User: What is the target?

Advisor: It is a DUF2795 domain-containing protein from Cupriavidus, possibly just one domain of it. The binder is a nanobody.

User: Here is the target sequence: MTTRTKQDHGTRSQAGEQGGKSGGGEDTGMPNPIELQRALKGVDYPASRDQLLDKAREAGADASITEALEGIPDREYEDPAQVSEAVAHKR
And the starting nanobody: QVQLQESGGGLVQAGGSLRLSCAASGRTFGIYVMGWFRQAPGKEREFVAAILTRSGNTNYADSVKGRFTISRDNAKNTVYLQMNSLKPEDTAVYYCAALQVGPGYDVDVYWGQGTQVTVSS

The two are predicted to dock like this:
Amino acid sequence: MTTRTKQDHGTRSQAGEQGGKSGGGEDTGMPNPIELQRALKGVDYPASRDQLLDKAREAGADASITEALEGIPDREYEDPAQVSEAVAHKR
Amino acid sequence: QVQLQESGGGLVQAGGSLRLSCAASGRTFGIYVMGWFRQAPGKEREFVAAILTRSGNTNYADSVKGRFTISRDNAKNTVYLQMNSLKPEDTAVYYCAALQVGPGYDVDVYWGQGTQVTVSS
């Protein structure tokens, strides 16, 4: 007797867009969000991309974290949630 | 405080499917990431999947891409992990996690108690 399997090829949830981002669900290579938040602990917000990078480098963050931060738009970020959104949306 | 309650774990044969749920309750304002981690015996806890609660953007560990799907219920602070094409190496305790930003932009991390997933060959 073969086991029954319901095949479901690579699907992702669709959610409503906020803040003008594309409704992506694409895997963007976002790093472990706990490691990202740990690397940015103590940042004084609002913070620029360069300030975020400096903090992550001071914390000894893995290359995955610093590469993700290098890819976000060069602008001011108001809080950690904005940073995570930017990291998740990078190309 | 935030409480996370996982459910949906169990025993399943290789090739099978399971759906995990995680409901967040308590002071949930400011939760901006929910996700899943897992820990097999003798191994470190590893990232599985995350969803950003504002945009719905998702991310997955390479080992689960194409097989697992994270989603969330917009009306609730609940996330789901649909696990398809399960393999014995997916056997682990699965933990729900939530990241919450509060006043002063501190981030708190909350963990559930875990739910066991066992994939038999």
């Amino acid at each position: 007797m073969t086991t029954r399997t319901k095949q479901d090829h690579g699907t992702r949830s669709q959610a409503g867009e906020q803040g003008g981002k594309s409704g992506g669900g694409e895997d963007t290579g976002m790093p472990n969000p706990i490691e990202l938040q740990r690397a940015l602990k103590g940042v004084d917000y609002p913070a620029s991309r360069d300030q975020l990078l400096d903090k992550a480098r001071e914390a000894g963050a893995d290359a995955s974290i610093t590469e993700a931060l290098e890819g976000i738009p060069d602008r001011e970020y108001e809080d950690p949630a904005q940073v995570s959104e930017a990291v998740a949306h990078k190309r | 405080q935030v409480q996370l309650q996982e459910s949906g774990g169990g025993l399943v044969q290789a090739g099978g499917s399971l759906r995990l749920s995680c409901a967040a309750s308590g002071r949930t304002f400011g939760i901006y990431v929910m996700g899943w981690f897992r820990q097999a015996p003798g191994k470190e806890r590893e990232f599985v999947a995350a969803i950003l609660t504002r945009s719905g953007n998702t991310n997955y560990a390479d080992s689960v891409k194409g097989r697992f799907t994270i989603s969330r219920d917009n009306a609730k602070n609940t996330v789901y992990l649909q696990m398809n094409s399960l393999k014995p190496e997916d056997t682990a305790v699965y933990y729900c996690a939530a990241l919450q930003v509060g006043p002063g932009y501190d981030v708190d991390v909350y963990w559930g108690q875990g739910t066991q997933v066992t994939v038999s060959s």
Where do they meet?

Advisor: The site is mostly helical, taking in target P33, I34, Q37 and R38 and a stretch from P80 to A88, bordered by loop residues such as Y45, E78 and D79. The nanobody, numbered sequentially along its chain, uses its CDR loops and part of its framework. Every structure and outcome here is computed, and none is measured.

User: The starting nanobody is our baseline. How does a design with L52Y and R54Q compare?

Advisor: It matches the baseline closely in predicted affinity, so neither swap is kept. In CDR2, Y52 lies against target S84, E85 and A88, just as leucine does. R54 only grazes target Q82 and E85, whereas Q54 rests on E85 and makes a backbone hydrogen bond with it. The pose shifts, bringing binder A50 onto target P33 and taking binder Y32 off target P80, so gains and losses may cancel.

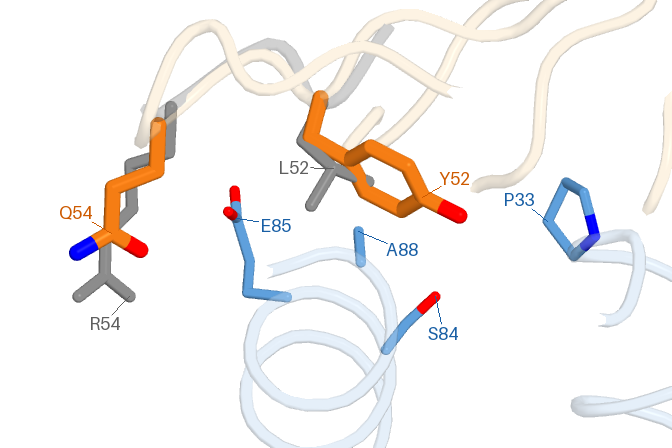
L52Y and R54Q near target P33, S84, E85 and A88, with old side chains gray, new ones orange and target residues blue. These views use one predicted model apiece and draw its polar contacts as dashes; only those that persist from model to model count as bonds in the text.

User: What's the verdict on S55I with L99T?

Advisor: Very unfavourable, with far weaker predicted binding. In the baseline, S55 in CDR2 hydrogen-bonds to target E85, and L99 in CDR3 sits against target P33, I34 and Q37. Isoleucine has no hydroxyl, and threonine offers less nonpolar surface than leucine. Either could matter, but the new pose is too uncertain to read contacts from.

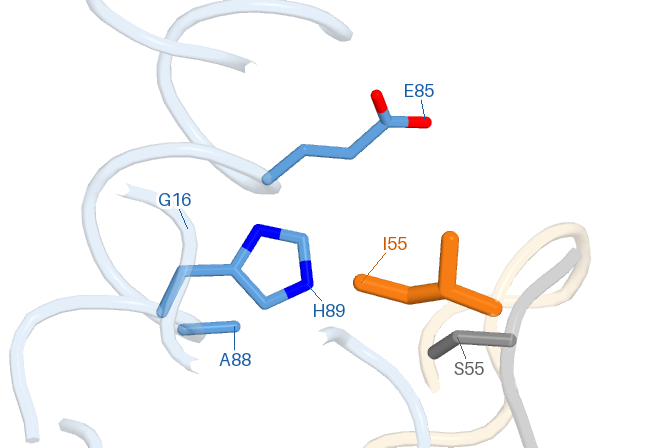
S55I with target E85, A88 and H89.

User: Should I expect V109E to leave binding intact, or change it?

Advisor: Expect it to change for the better. V109 in CDR3 touches target I34. Glutamate keeps that contact and adds a salt bridge to target R38, which probably explains the gain, even though the pose shifts and binder L99 leaves target P33. This design becomes the baseline.

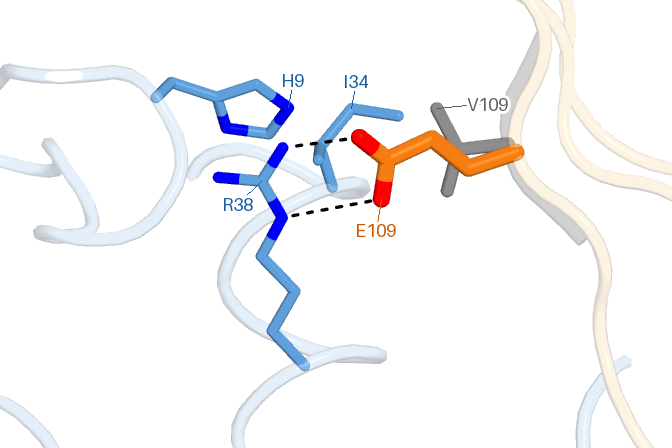
V109E with target I34 and R38.

User: How do V107Q and E109Q together compare with that?

Advisor: The design falls short in predicted affinity. V107 in CDR3 nestles against target Q37 and P80, while Q107 finds no lasting partner. Neutral Q109 still touches target I34 but loses the salt bridge. In the shifted pose, binder Y105 also leaves target Y45, D79 and P80, though binder Y32 reaches target Q37. Both swaps remove something, so neither takes the blame alone.

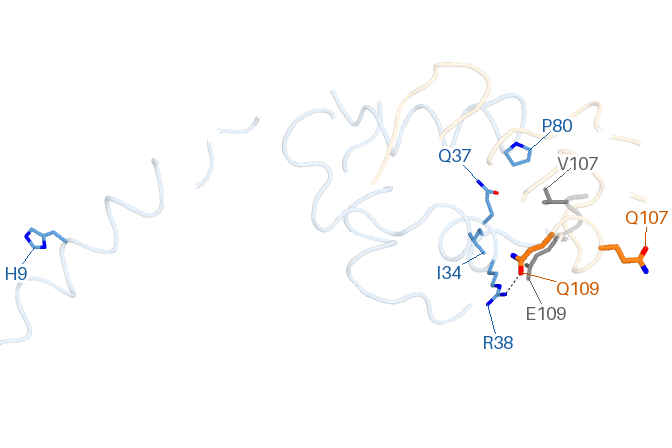
V107Q and E109Q with target I34, Q37, R38 and P80.

User: And the verdict on V33A with Y105K?

Advisor: Favourable: predicted binding improves, and both swaps enter the baseline. In CDR1, A33 touches target P33 as valine does. In CDR3, Y105 lies on target Y45, D79 and P80; lysine gives up P80 and adds a hydrogen bond to the backbone of target E78. The pose moves, and target P33 regains binder L99 while losing binder F47. A positive charge may suit this acidic loop, but the swaps' effects cannot be separated.

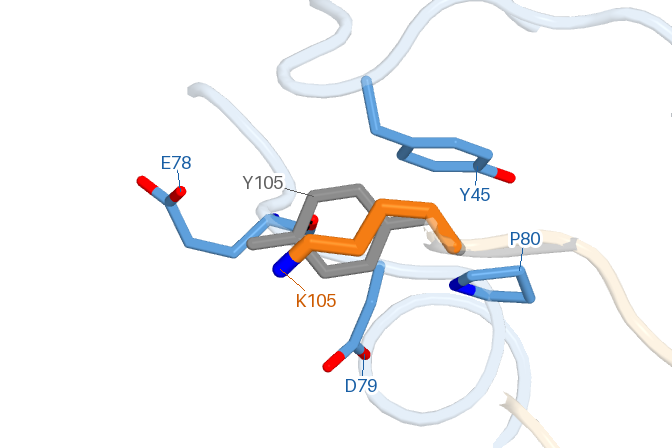
Y105K with target Y45, E78, D79 and P80.

User: Would V101R leave binding intact?

Advisor: No, it is predicted to change it for the worse. V101 in CDR3 rests on target P80. Arginine leans on target D79 instead, without forming a salt bridge. Giving up a nonpolar contact with the proline ring apparently earns too little in return.

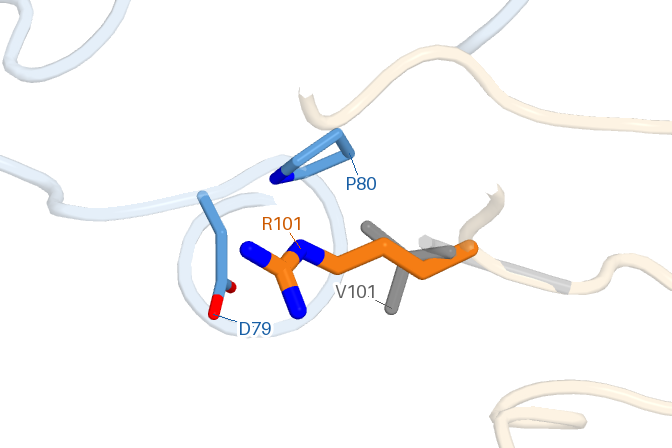
V101R with target D79 and P80.

User: How does S55P measure up against the baseline?

Advisor: It falls far short in modelled affinity. Serine hydrogen-bonds to target E85 through both its side chain and its backbone, while proline only brushes target E85 and H89 in a shifted pose. Proline lacks a hydroxyl and a backbone NH, and it restricts the loop's shape. The missing hydroxyl could also help explain the design containing S55I.

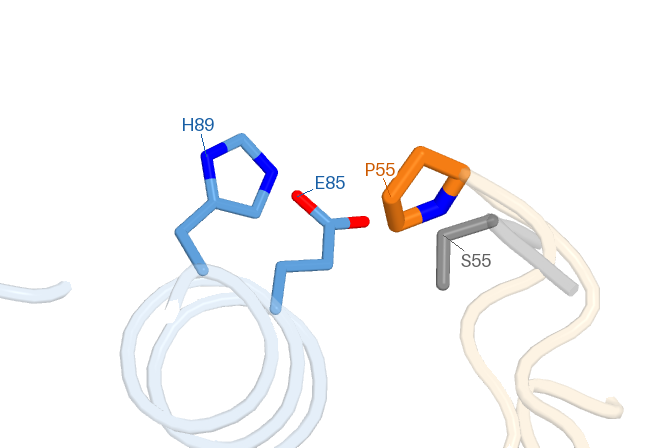
S55P with target E85 and H89.

User: What's the call on N57R with L99F?

Advisor: Strongly unfavourable, with much weaker computed binding. Position 57 in CDR2 trades contact with target A88 for packing and a hydrogen bond with target H89. F99 touches target P33 and I34, as leucine does. But the pose shifts: binder Y32 leaves target P80, binder A33 leaves target P33, and binder E109 loses its bridge to target R38. One or both larger side chains may disturb the wider fit.

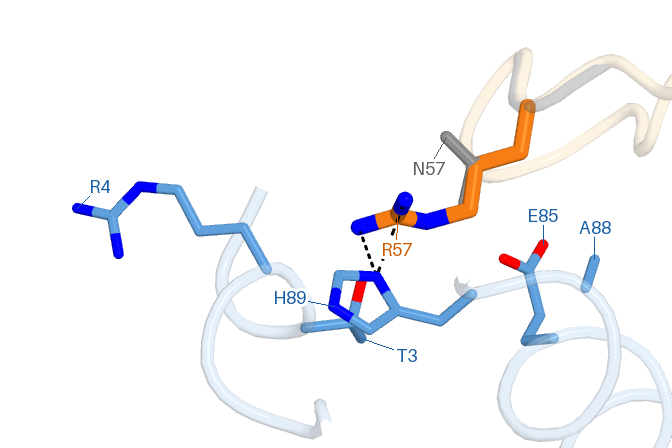
N57R with target E85, A88 and H89.

User: Should I expect N57D with E109I to change binding?

Advisor: Yes, the predicted change is for the worse, and the pose moves. D57 keeps target A88 and gains a hydrogen bond to target H89, but brings a negative charge near target E85. I109 touches target I34 and cannot pair with target R38. Repulsion and the lost salt bridge are both plausible costs.

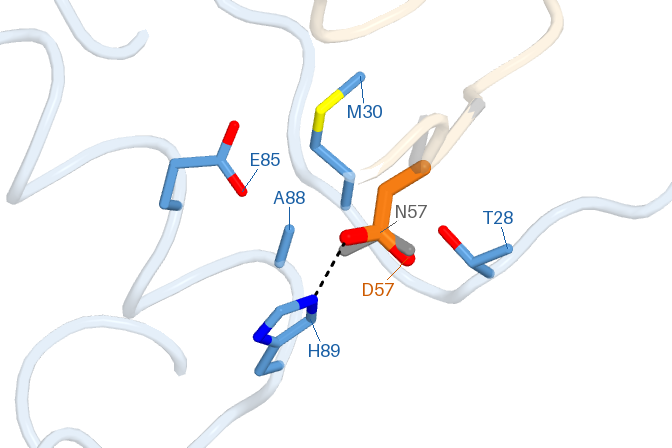
N57D with target E85, A88 and H89.

User: How does V107I compare?

Advisor: Its predicted affinity is far below the baseline's. Isoleucine touches target Q37 and P80 just as valine does, so the contacts don't explain the drop. The pose does shift, perhaps because there is little room for an extra carbon.

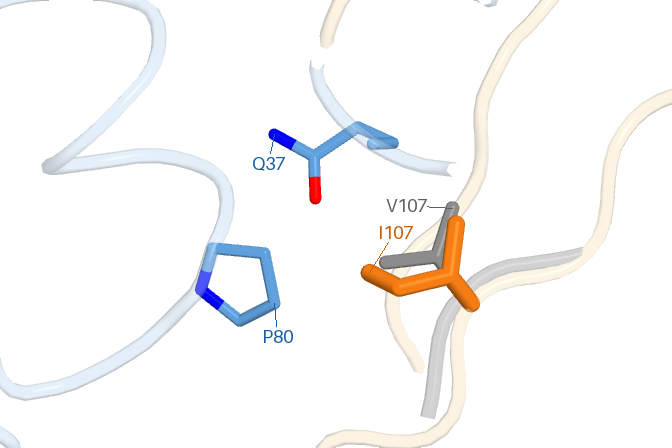
V107I with target Q37 and P80.

User: What's the verdict on E109I alone?

Advisor: Unfavourable, with weaker predicted binding. Contact with target I34 replaces the salt bridge to target R38, and as the pose shifts, binder F47 takes over from binder A33 at target P33. This swap is thus a setback even without N57D, suggesting that nonpolar packing cannot replace the charge pair.

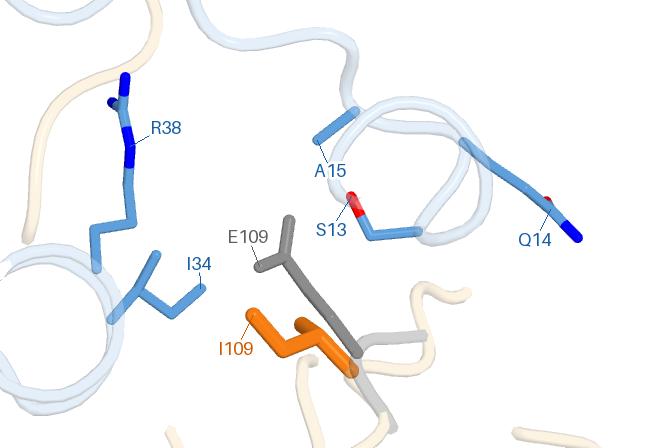
E109I with target I34 and R38.

User: Does L99D preserve binding or alter it?

Advisor: It alters it for the worse, according to the prediction. Leucine covers target P33 and I34, whereas aspartate reaches only I34, and framework residue W111 loses that same isoleucine as the pose moves. A short, charged side chain is probably a poor partner for this nonpolar patch.

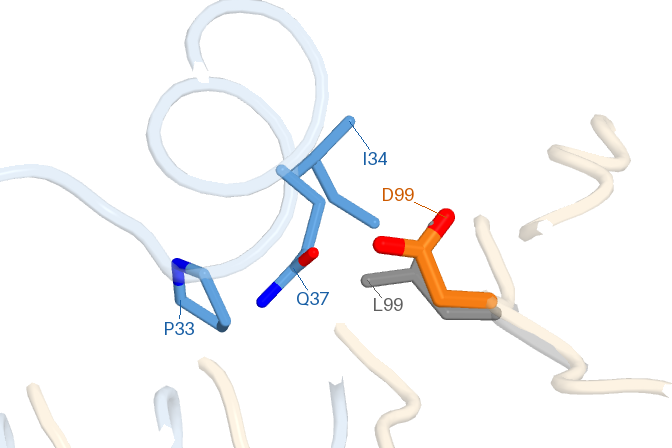
L99D with target P33, I34 and Q37.

User: Where does K105G stand against the baseline?

Advisor: It matches it closely in predicted affinity, and lysine stays. Glycine gives up the packing on target Y45 and D79 and the hydrogen bond to target E78, merely skimming target P80. Binder W111 also leaves target I34. The contacts don't explain this tolerance, which suggests that lysine's interactions are dispensable. The earlier gain may owe more to removing tyrosine, or to V33A.

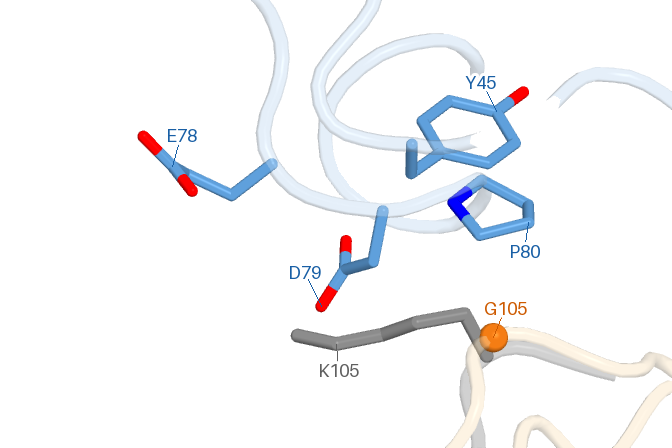
K105G with target Y45, E78, D79 and P80.

User: What's the verdict on N59D with E109K?

Advisor: Unfavourable: modelled binding weakens, with a shift in pose. N59 in CDR2 touches target M30 and hydrogen-bonds to the backbone of target P31, while D59 hardly reaches that stretch. K109 touches target I34 but puts a positive charge beside target R38. Turning attraction into repulsion is a likely cost, though this pair does not isolate it.

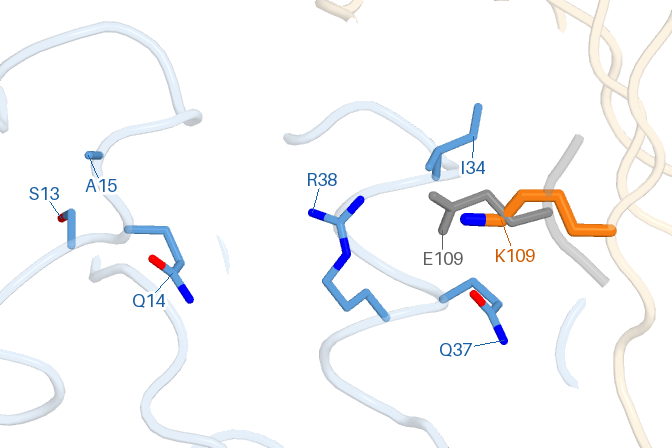
E109K with target I34, Q37 and R38.

User: Should I expect E109V to leave binding intact?

Advisor: No, expect a change for the worse. Restoring the original valine exchanges the bridge to target R38 for contact with target I34, and the shifted pose takes binder Y32 off target P80. Glutamate's advantage apparently holds with A33 and K105 in place.

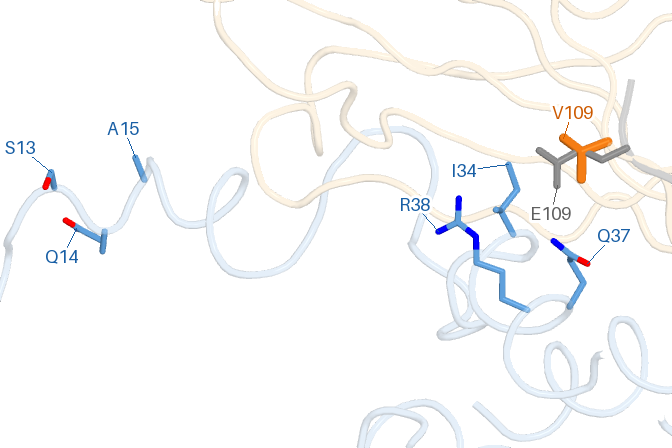
E109V with target I34, Q37 and R38.

User: How does a design with Y32F and N59D compare?

Advisor: It outperforms the baseline in predicted affinity and replaces it. Y32 in CDR1 touches target P80 and A81; without the hydroxyl, F32 lies against target Q37, A81 and S84. D59 loses asparagine's contacts with target M30 and P31. In the new pose, binder R54 gains packing and a backbone hydrogen bond with target E85, binder L99 reaches target Q37, and binder A33 leaves target P33. Better seating may explain the gain, but neither swap can be credited alone.

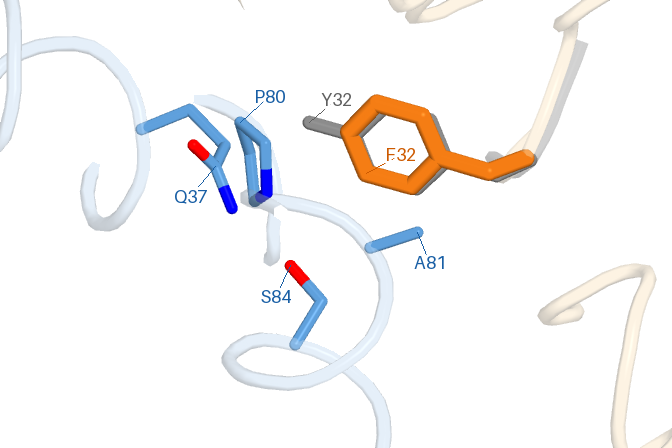
Y32F with target Q37, P80, A81 and S84.

User: And the verdict on R54D with E109R?

Advisor: Unfavourable, with weaker computed binding. In this baseline, R54 forms a salt bridge with target D79 and lies against target A81 and E85. D54 keeps the backbone hydrogen bond to E85 but loses the bridge and sets acid beside acid. R109 loses the bridge to target R38 and scarcely touches target I34, which binder W111 leaves as the pose shifts. Both charge reversals plausibly contribute.

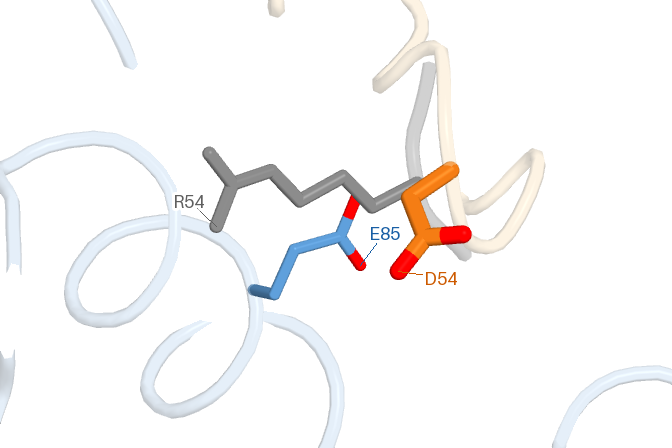
R54D with target E85.

User: Which design is best overall?

Advisor: The one carrying Y32F, V33A, N59D, Y105K and V109E. It is predicted to bind far better than the starting nanobody, and its interface is modelled with confidence.
Its sequence is: QVQLQESGGGLVQAGGSLRLSCAASGRTFGIFAMGWFRQAPGKEREFVAAILTRSGNTDYADSVKGRFTISRDNAKNTVYLQMNSLKPEDTAVYYCAALQVGPGKDVDEYWGQGTQVTVSS

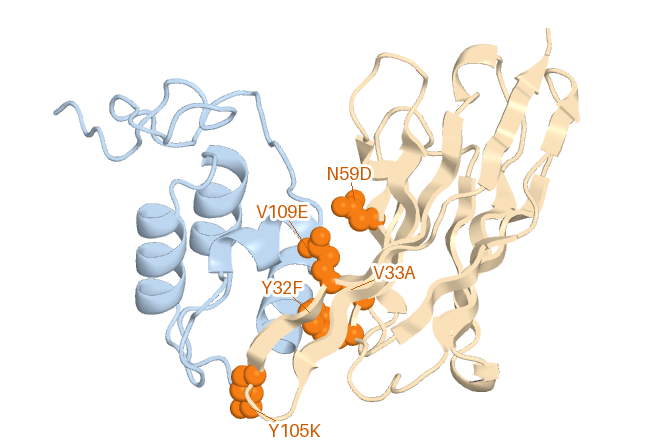
The final complex, with the target pale blue, the binder pale orange and side chains that differ from the start as orange spheres.

User: So what does this target want from a binder?

Advisor: The predictions favour a nonpolar centre with well-placed polar partners around it. Binder L99 covers target P33, I34 and Q37, with framework F37 and W111 also on I34. Compact valines at binder 101 and 107 suit target P80. Around them, the favoured side chains are glutamate at 109 for target R38 and serine at 55 for target E85. The best design also has R54 paired with target D79 and an aromatic F32 against target Q37, A81 and S84, though neither is tested alone. Binder 105 accepts lysine or glycine.

The predictions argue against losing the acid at 109 and against proline at 55, aspartate at 99, arginine at 101 or even isoleucine at 107. Less directly, they discourage positive charge beside target R38 and negative charge beside target E85.